# Reading a nanobody interface on GrpE, side chain by side chain

Our target was GrpE from Exiguobacterium: MTADHQNGHEQDDVLEEKSVDSAQTEENESTESNEDEVLNAEIVEESSEGTDLQKEIEALKASELRIRADFDNFRRRTNEENAKRVKFASQSVIEKLIPLIDNFERALQVNATSEDAKQIQSGVDMIHRQLLDVLNAEQVEVIEAVGQPFDPNFHQAVMQEPSDEFESGIVTMELQKGYTMHGRVIRPSMVKVAE

Our starting binder was this 120-residue nanobody: QVQLQESGGGLVQPGGSLRLSCTASESLHHMQSMGWYRQISGKERELVARIGSRSGRTDYSDSVKGRFTITRDNTKNTVYLQMNSLKRGDTAVYYCNAYTWFYSSTERIWGQGTQVTVSS

Predicted structure:
């Protein structure tokens, strides 16, 4: 049997053979390496060829352990990256949807006065709520803005303004909603900040 | 429309403690921030403390730092104000406040207020 691995290697003998040399070892090598005391090396258990093979076996065992460790680390990292890909698979679609939601919200701020317009606005409001439910199902959440300390990881300041109500560095106005997806910012809020 | 209900006000001696509660009629995820303002008689409302409804970031006025602590419980949709080391100057009507979205804009919501009186 073999366990091989691989090939190649070979060589190789056989491996295992082969070898011609068959048999042996092998052999390669290198063999030769001009060793006229091959006879003595084979008789004495500590022949240089035997010692070299033991060192080679130990090096291969160490390499195998390192390769297994590297594979386990790679496997763990790949599983973590795949989980992220599943978690954020819809991000590009949601990023394109957000400007449409912005437009819906702007249209819904119009104060309808006729009964026909109020009925239409009610229907569009229901659609808007359904869109927000879809976002929530993907763990998309609106970023907190007004009344919060400015945080450049979440907010983009467009301007500063004096404020009687808010202390310096507090967000005073939201100009455009920001969104996170599973805690990752996919669009920062555009804001005004108190001077 | 979101509604805010305060409770926990009352009469307390100087150096005493009270805990105010404010329960929202909707999930705190629908708020940008919540907090407490107070109106001392003869003065305009002033900020006491504010907390991010999701982030938990806090902001306190200088007059209450170290004595008051704002916290939240998202499962109960409630924000608390723990008031310690109360002074006579803390006597006021305390109002719960929230900033919420109205579509693309922001709406400010107030509770009815709860009286806190610090006197001997």
């Amino acid at each position: 049997m073999t366990a091989d691995h691989q090939n190649g290697h070979e060589q190789d003998d056989v491996l295992e053979e082969k070898s011609v040399d068959s048999a042996q070892t092998e052999e390669n090598e290198s063999t030769e390496s001009n060793e006229d005391e091959v006879l003595n090396a084979e008789i004495v258990e500590e022949s240089s060829e035997g010692t070299d093979l033991q060192k080679e076996i130990e090096a291969l065992k160490a390499s195998e352990l390192r390769i297994r460790a590297d594979f386990d680390n790679f496997r763990r990292r790949t599983n973590e990256e795949n989980a992220k890909r599943v978690k954020f698979a819809s991000q590009s679609v949601i990023e394109k949807l957000i400007p449409l939601i912005d437009n819906f919200e702007r249209a819904l701020q119009v104060n309808a006065t006729s009964e026909d317009a109020k009925q239409i606005q009610s229907g569009v409001d229901m659609i808007h709520r359904q869109l927000l439910d879809v976002l929530n199902a993907e763990q998309v959440e609106v970023i907190e803005a007004v009344g919060q300390p400015f945080d450049p990881n979440f907010h983009q300041a467009v301007m500063q303004e004096p404020s009687d109500e808010f202390e310096s560095g507090i967000v005073t106005m939201e100009l455009q909603k920001g969104y996170t997806m599973h805690g990752r910012v996919i669009r920062p809020s555009m804001v005004k900040v108190a001077e | 429309q979101v509604q805010l209900q305060e409770s926990g006000g009352g009469l307390v001696q100087p150096g005493g403690s009270l805990r105010l509660s404010c329960t929202a009629s909707e999930s705190l995820h629908h708020m940008q921030s919540m907090g407490w303002y107070r109106q001392i008689s003869g003065k305009e409302r002033e900020l006491v403390a504010r907390i991010g409804s999701r982030s938990g970031r806090t902001d306190y006025s200088d007059s209450v730092k170290g004595r008051f602590t704002i916290t939240r419980d998202n499962t109960k949709n409630t924000v608390y104000l723990q008031m310690n080391s109360l002074k006579r100057g803390d006597t006021a009507v305390y109002y719960c406040n929230a900033y919420t979205w109205f579509y693309s804009s922001t709406e400010r919501i107030w509770g009815q207020g709860t009286q806190v009186t610090v006197s001997s």

The site spanned the target's strand and loop residues from E141 to D151 and from E165 to K177, along with a helical surface around E105, Q109 and D125. It was rich in acidic side chains, with hydrophobic residues such as V146 and F166 among them.

Every structure and binding effect here came from calculation, with nothing measured at the bench. A script chose the mutations, and each design was compared with the best so far, which we'll call the template. Residues are numbered sequentially along each chain, without an antibody numbering scheme, and mutations always refer to the binder.

## 1. Q32→A

We began in CDR1, where Q32 lay against target V146 and hydrogen-bonded to the backbone of A145 and V146. Its own backbone bonded to target Q148.

Alanine was predicted to be very harmful, and no reliable complex emerged. A methyl group cannot replace those side-chain hydrogen bonds, which probably helped position the loop.

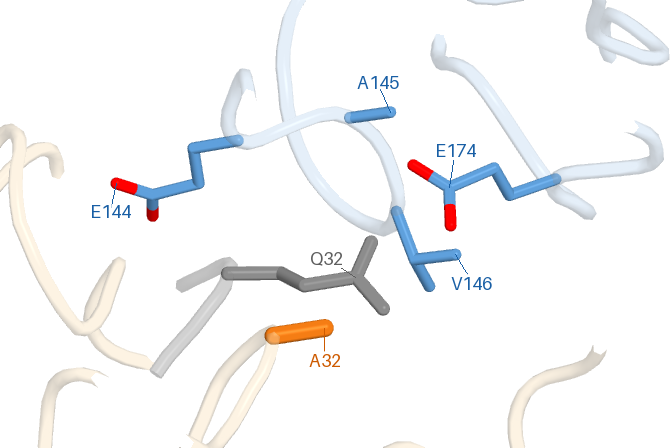
Q32→A near target E144, A145, V146 and E174, with the old side chain gray, the new one orange and target residues blue, as in all close-ups. Only one of the repeated predictions is pictured each time, with dashes for its possible hydrogen bonds; the text counts only contacts that most of the models share.

## 2. T106→P

Over in CDR3, T106 also rested against target V146.

This design was a far poorer predicted binder, with no trustworthy placement on GrpE. Proline restricts the backbone and removes its amide hydrogen, so it may have distorted the loop.

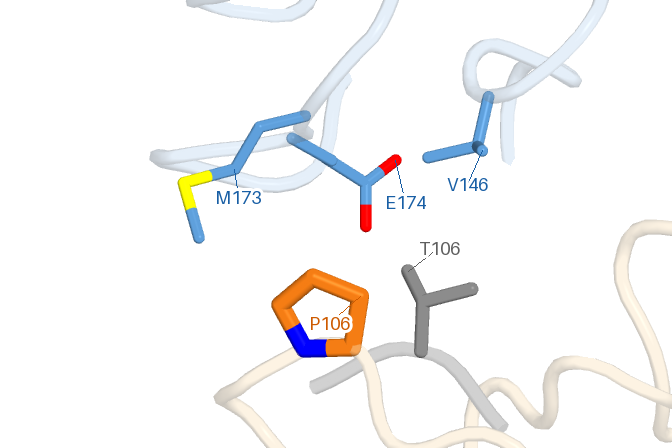
T106→P beside target V146, M173 and E174.

## 3. Y103→W

CDR3's Y103 lay among target E105, L108, Q109, D125 and H128. It hydrogen-bonded to D125 and, through its backbone, to K177.

Tryptophan was expected to reduce affinity sharply, and its binding mode was left uncertain. Although still aromatic, it is bulkier and lacks the hydroxyl, so both shape and bonding may have suffered.

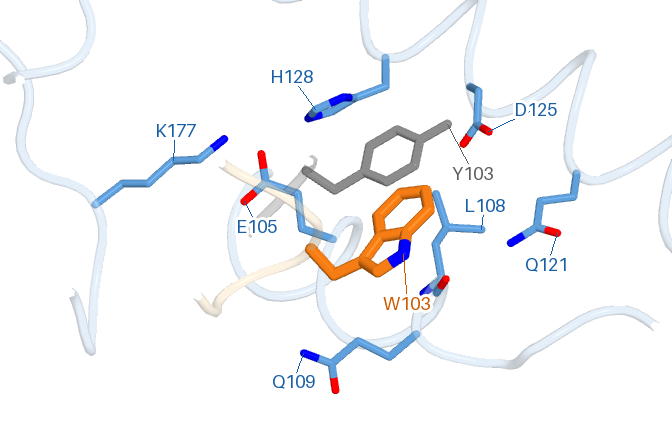
Y103→W among target E105, L108, Q109, D125, H128 and K177.

## 4. G52→M/R57→H

In CDR2, G52 only grazed target E144 and Q148, while R57 formed a salt bridge with target D151.

The pair underperformed in silico. M52 packed against E144 and Q148, and H57 against target P149, but the salt bridge disappeared, as did hydrogen bonds from binder Q32, S33 and R50. The added contacts apparently did not compensate, though we couldn't divide the blame between the mutations.

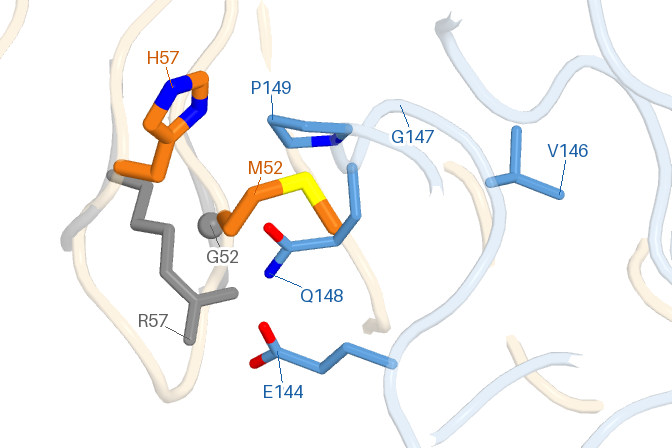
G52→M/R57→H near target E144, G147, Q148 and P149, with the old binder laid onto the new pose.

## 5. S33→R/S55→Y

Here two serines changed. S33 in CDR1 hydrogen-bonded to the backbone of target V146, and S55 in CDR2 held target E144 through both side chain and backbone.

The combination was predicted to be very harmful and gave no dependable pose. Either large replacement could have crowded a close polar contact.

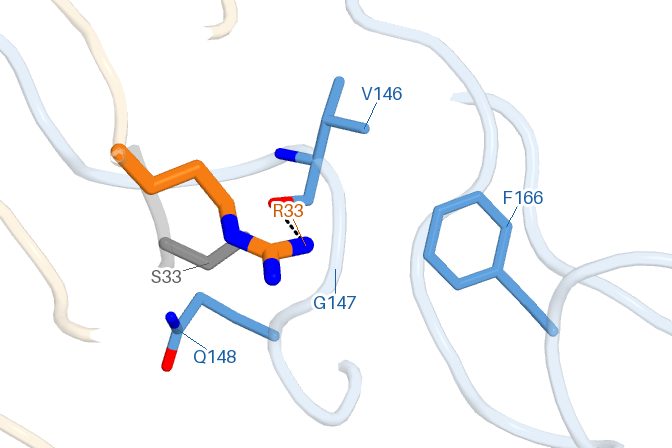
S33→R near target V146, G147, Q148 and F166.

## 6. G52→Q/S53→W

This design changed G52, lightly touching target E144 and Q148, and its neighbor S53, whose backbone bonded to E144.

It was a poorer predicted binder. Q52 packed against both target residues, but W53 hardly reached E144 and lost the bond. Binder Q32 and S33 also gave up contacts with target V146. Despite gains elsewhere, the combined bulk may have shifted CDR1 and CDR2 out of place.

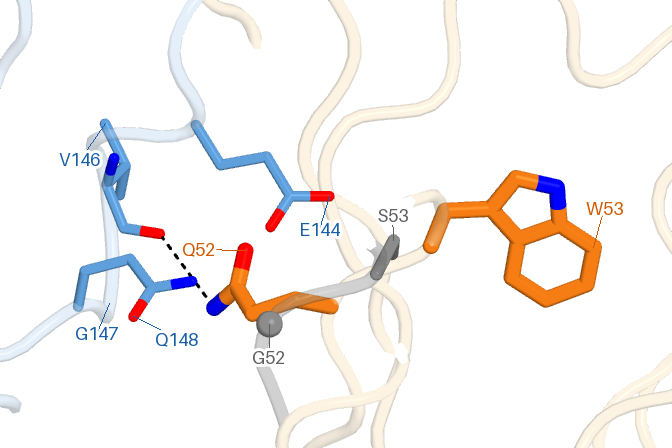
G52→Q/S53→W beside target E144, V146, G147 and Q148.

## 7. S105→R

Back in CDR3, S105 made a hydrogen bond with target Q109.

Arginine was expected to enhance affinity, and this became the template. R105 bonded to Q109 through its backbone and packed against it, while binder F102 also settled onto Q109. The longer side chain probably covered this helix better. Positive charge might suit the acidic surroundings too, although no salt bridge appeared.

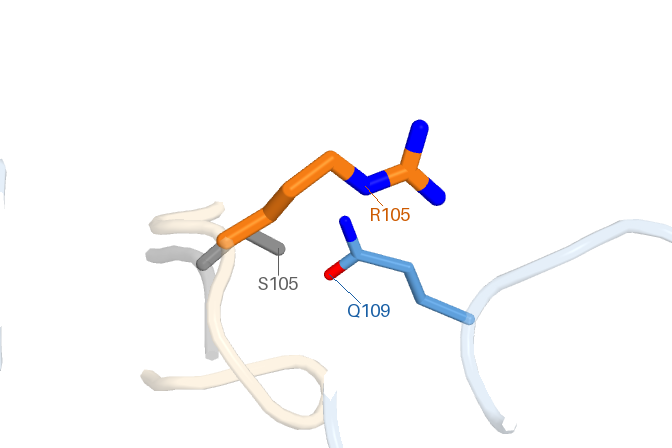
S105→R beside target Q109.

## 8. Y99→S

Y99 in CDR3 lay against target V146 and F166 and hydrogen-bonded to E165.

Serine underperformed badly in silico. It merely brushed V146, and binder S33 lost its bond to that residue. Keeping a hydroxyl was apparently of little use without the ring to fill the space and carry it to E165.

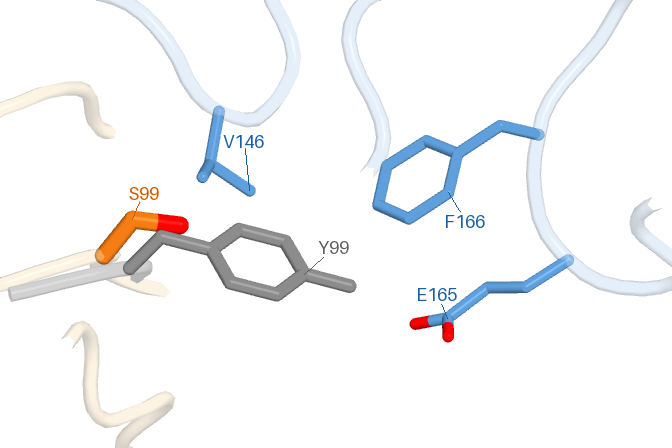
Y99→S among target V146, E165 and F166.

## 9. D59→M/S104→N

D59 in CDR2 sat near target E167, placing like charges together. S104 in CDR3 hydrogen-bonded to target Q109.

Together, the mutations were predicted to be helpful, and both were carried forward. M59 packed against target P149 and I170, while N104 traded the Q109 bonds for packing on target E105. Framework Y37 also engaged target E165, though binder D62 now lay near E167. Replacing a repelled charge with hydrophobic contact was a plausible benefit, but neither mutation was tested alone.

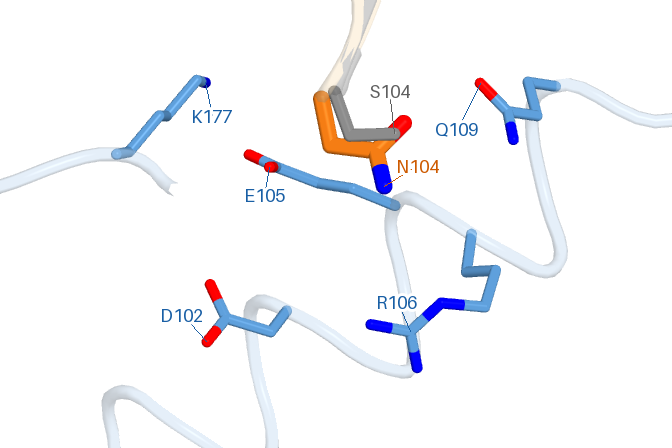
S104→N near target D102, E105, R106, Q109 and K177.

## 10. N104→G/R105→P

In the new template, N104 touched target E105, and R105 packed against and bonded to target Q109.

Changing both was expected to reduce affinity greatly, and no convincing complex formed. Both contacting side chains were gone, and flexible glycine beside rigid proline may also have reshaped CDR3.

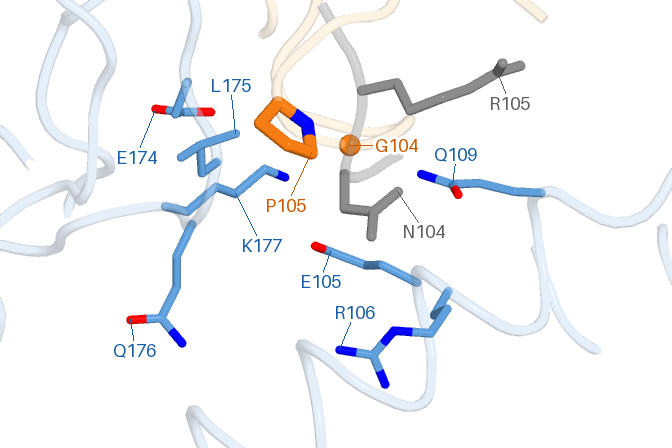
N104→G/R105→P near target E105, R106, Q109 and K177.

## 11. S33→G

This time S33, hydrogen-bonded to the backbone of target V146, changed alone.

Glycine was predicted to be harmful. It only skimmed target Q148, and the V146 bond vanished, although binder Q32 gained one to target A145. That suggested the serine offered a useful hydroxyl as well as small size.

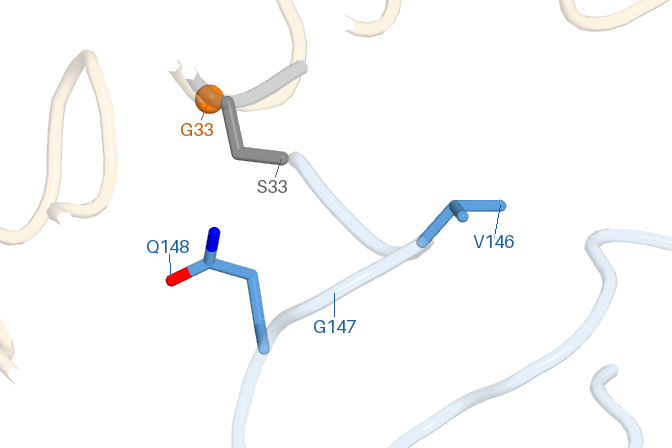
S33→G beside target V146, G147 and Q148.

## 12. M59→I

We returned to M59, which rested on target P149 and I170.

Isoleucine outperformed methionine in silico and entered the template. It touched the same residues, while binder S33 gained packing on target Q148 and N104 a bond to target Q109. A stiffer, branched side chain may have fitted the hydrophobic patch better, but its own contacts did not explain the gain.

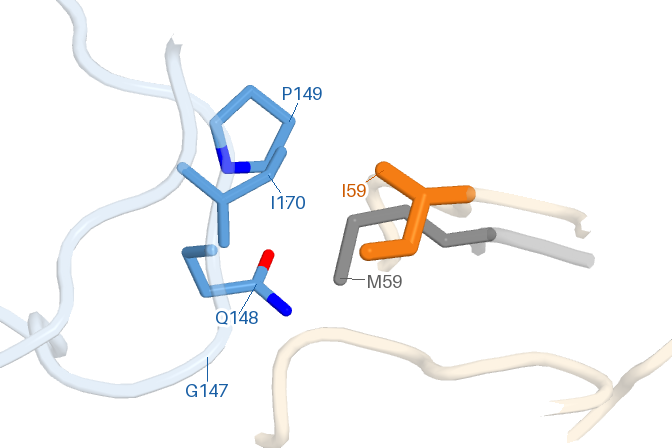
M59→I near target G147, Q148, P149 and I170.

## 13. G52→L

Now G52, with its glancing approach to target E144 and Q148, changed by itself.

Leucine made a much poorer predicted binder, with no reliable pose. Size alone was an incomplete explanation, since the designs carrying methionine or glutamine had still docked. Perhaps the loop needed glycine's backbone freedom.

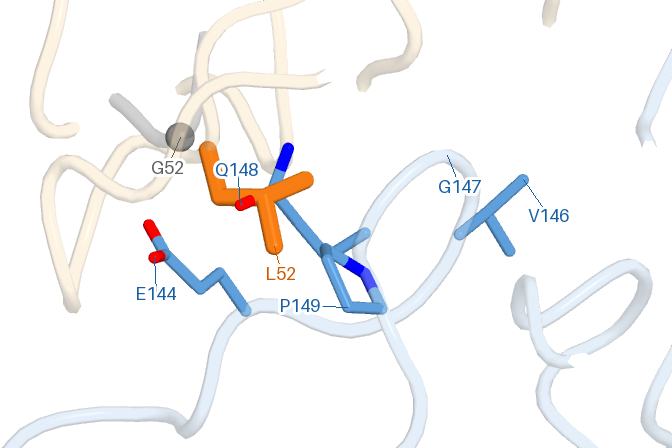
G52→L near target E144, G147, Q148 and P149, with the variant laid onto the earlier design's pose.

## 14. W101→M

CDR3's W101 spread across target V142, I143, E144, E174 and K177, and hydrogen-bonded to E174.

Methionine was expected to reduce affinity substantially. Of those partners it kept only V142, and contacts shifted elsewhere too. A flexible hydrophobic chain apparently could not replace the indole's broad face and hydrogen-bond donor.

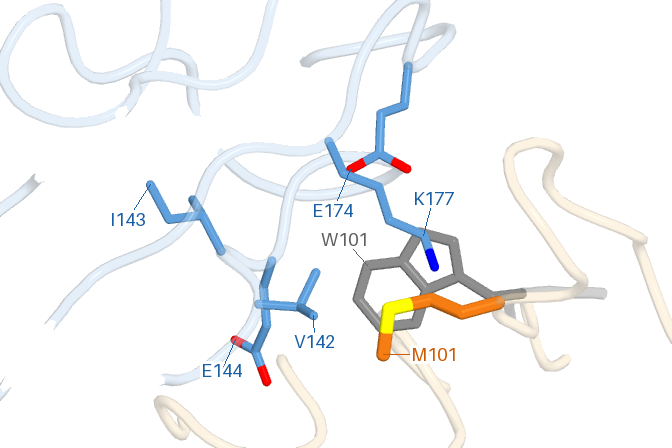
W101→M among target V142, I143, E144, E174 and K177.

## 15. Y99→T

In this template, Y99 packed against target V146, E165 and F166 and still bonded to E165.

Threonine was predicted to be very harmful. It kept contact with V146 but reached neither of the others. As with serine, a short hydroxyl-bearing residue seemed unable to span the site.

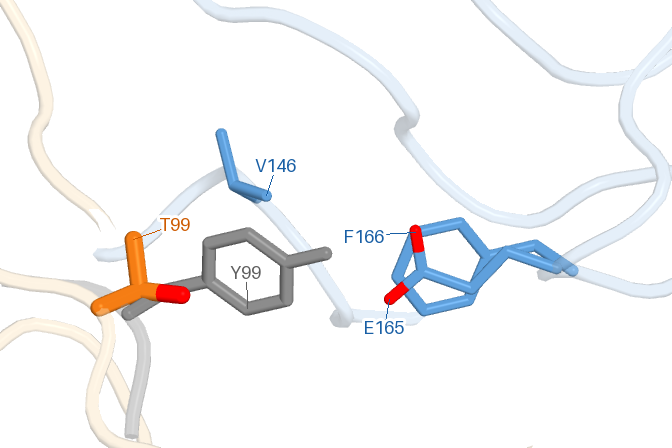
Y99→T beside target V146, E165 and F166.

## 16. S33→I

By now S33 both bonded to the backbone of target V146 and packed against target Q148.

Isoleucine fell far short of the template in silico. It touched target G147 instead, while binder R57 lost its salt bridge and I59 its contact with target I170. Like glycine, it lacked the hydroxyl, and its bulk may also have displaced CDR2.

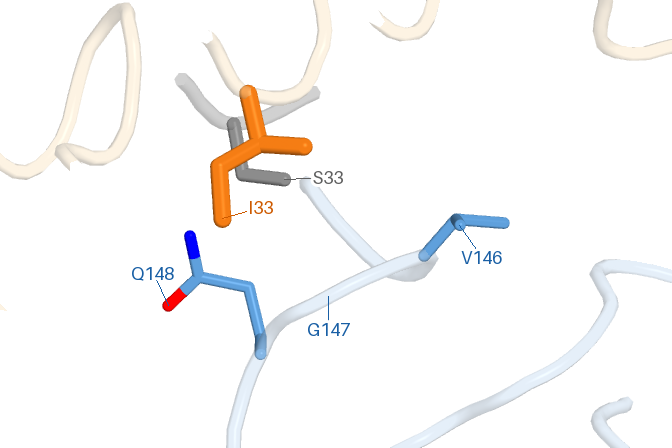
S33→I near target V146, G147 and Q148.

## 17. G52→S/R108→L

Here G52, barely in contact with target E144 and Q148, changed alongside CDR3's R108, which formed a salt bridge with target E165.

The result was a far poorer predicted binder. S52 only brushed Q148, L108 found no steady partner, and binder R54 and S55 lost hydrogen bonds to target V142 and E144, respectively. The missing salt bridge, a disturbed CDR2 or both could have been responsible.

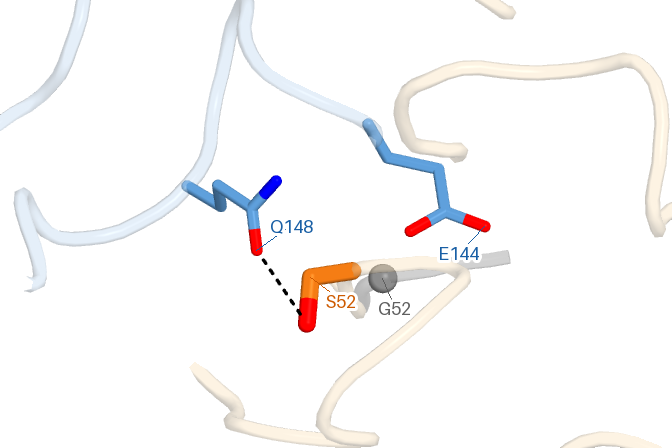
G52→S beside target E144 and Q148.

## What this target wants from a binder

The best design overall was design 12, carrying D59→I/S104→N/S105→R. It was a far better predicted binder than the start, with a confidently modelled interface.

Its sequence was: QVQLQESGGGLVQPGGSLRLSCTASESLHHMQSMGWYRQISGKERELVARIGSRSGRTIYSDSVKGRFTITRDNTKNTVYLQMNSLKRGDTAVYYCNAYTWFYNRTERIWGQGTQVTVSS

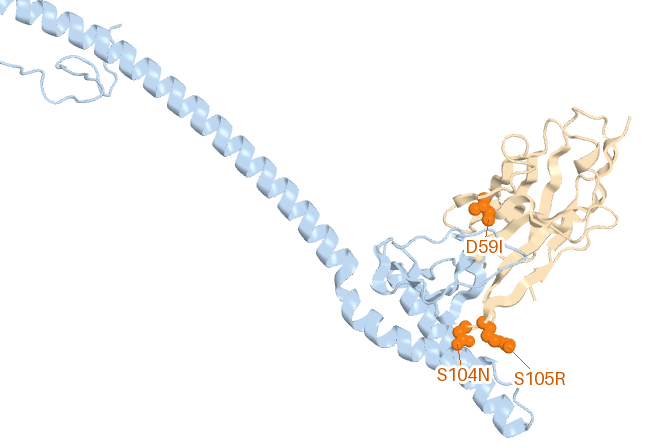
The whole final complex, with the target pale blue, the binder pale orange and side chains that differ from the start as orange spheres.

So what did the predictions favor? First, they favored keeping the CDR3 aromatics: Y99 reaching target V146, F166 and E165, W101 covering V142 through E144 and bonding to E174, and Y103 meeting the helices at D125. Around target V146, they preferred binder Q32 and S33 for backbone hydrogen bonding, with T106 packed alongside.

The predicted gains came from a branched hydrophobe at binder position 59, against target P149 and I170, and arginine at 105, against target Q109. N104 was retained, but its own contribution remained unknown. Binder R54, R57 and R108 paired with target E141, D151 and E165, while S53 and S55 held E144, although no single mutation tested these roles.

The predictions argued against replacing G52, shrinking Y99 or W101, enlarging Y103, losing the hydroxyl at 33 and putting proline at 106. With less certainty, they also disfavored proline at 105 and an acidic residue at 59, near target E167.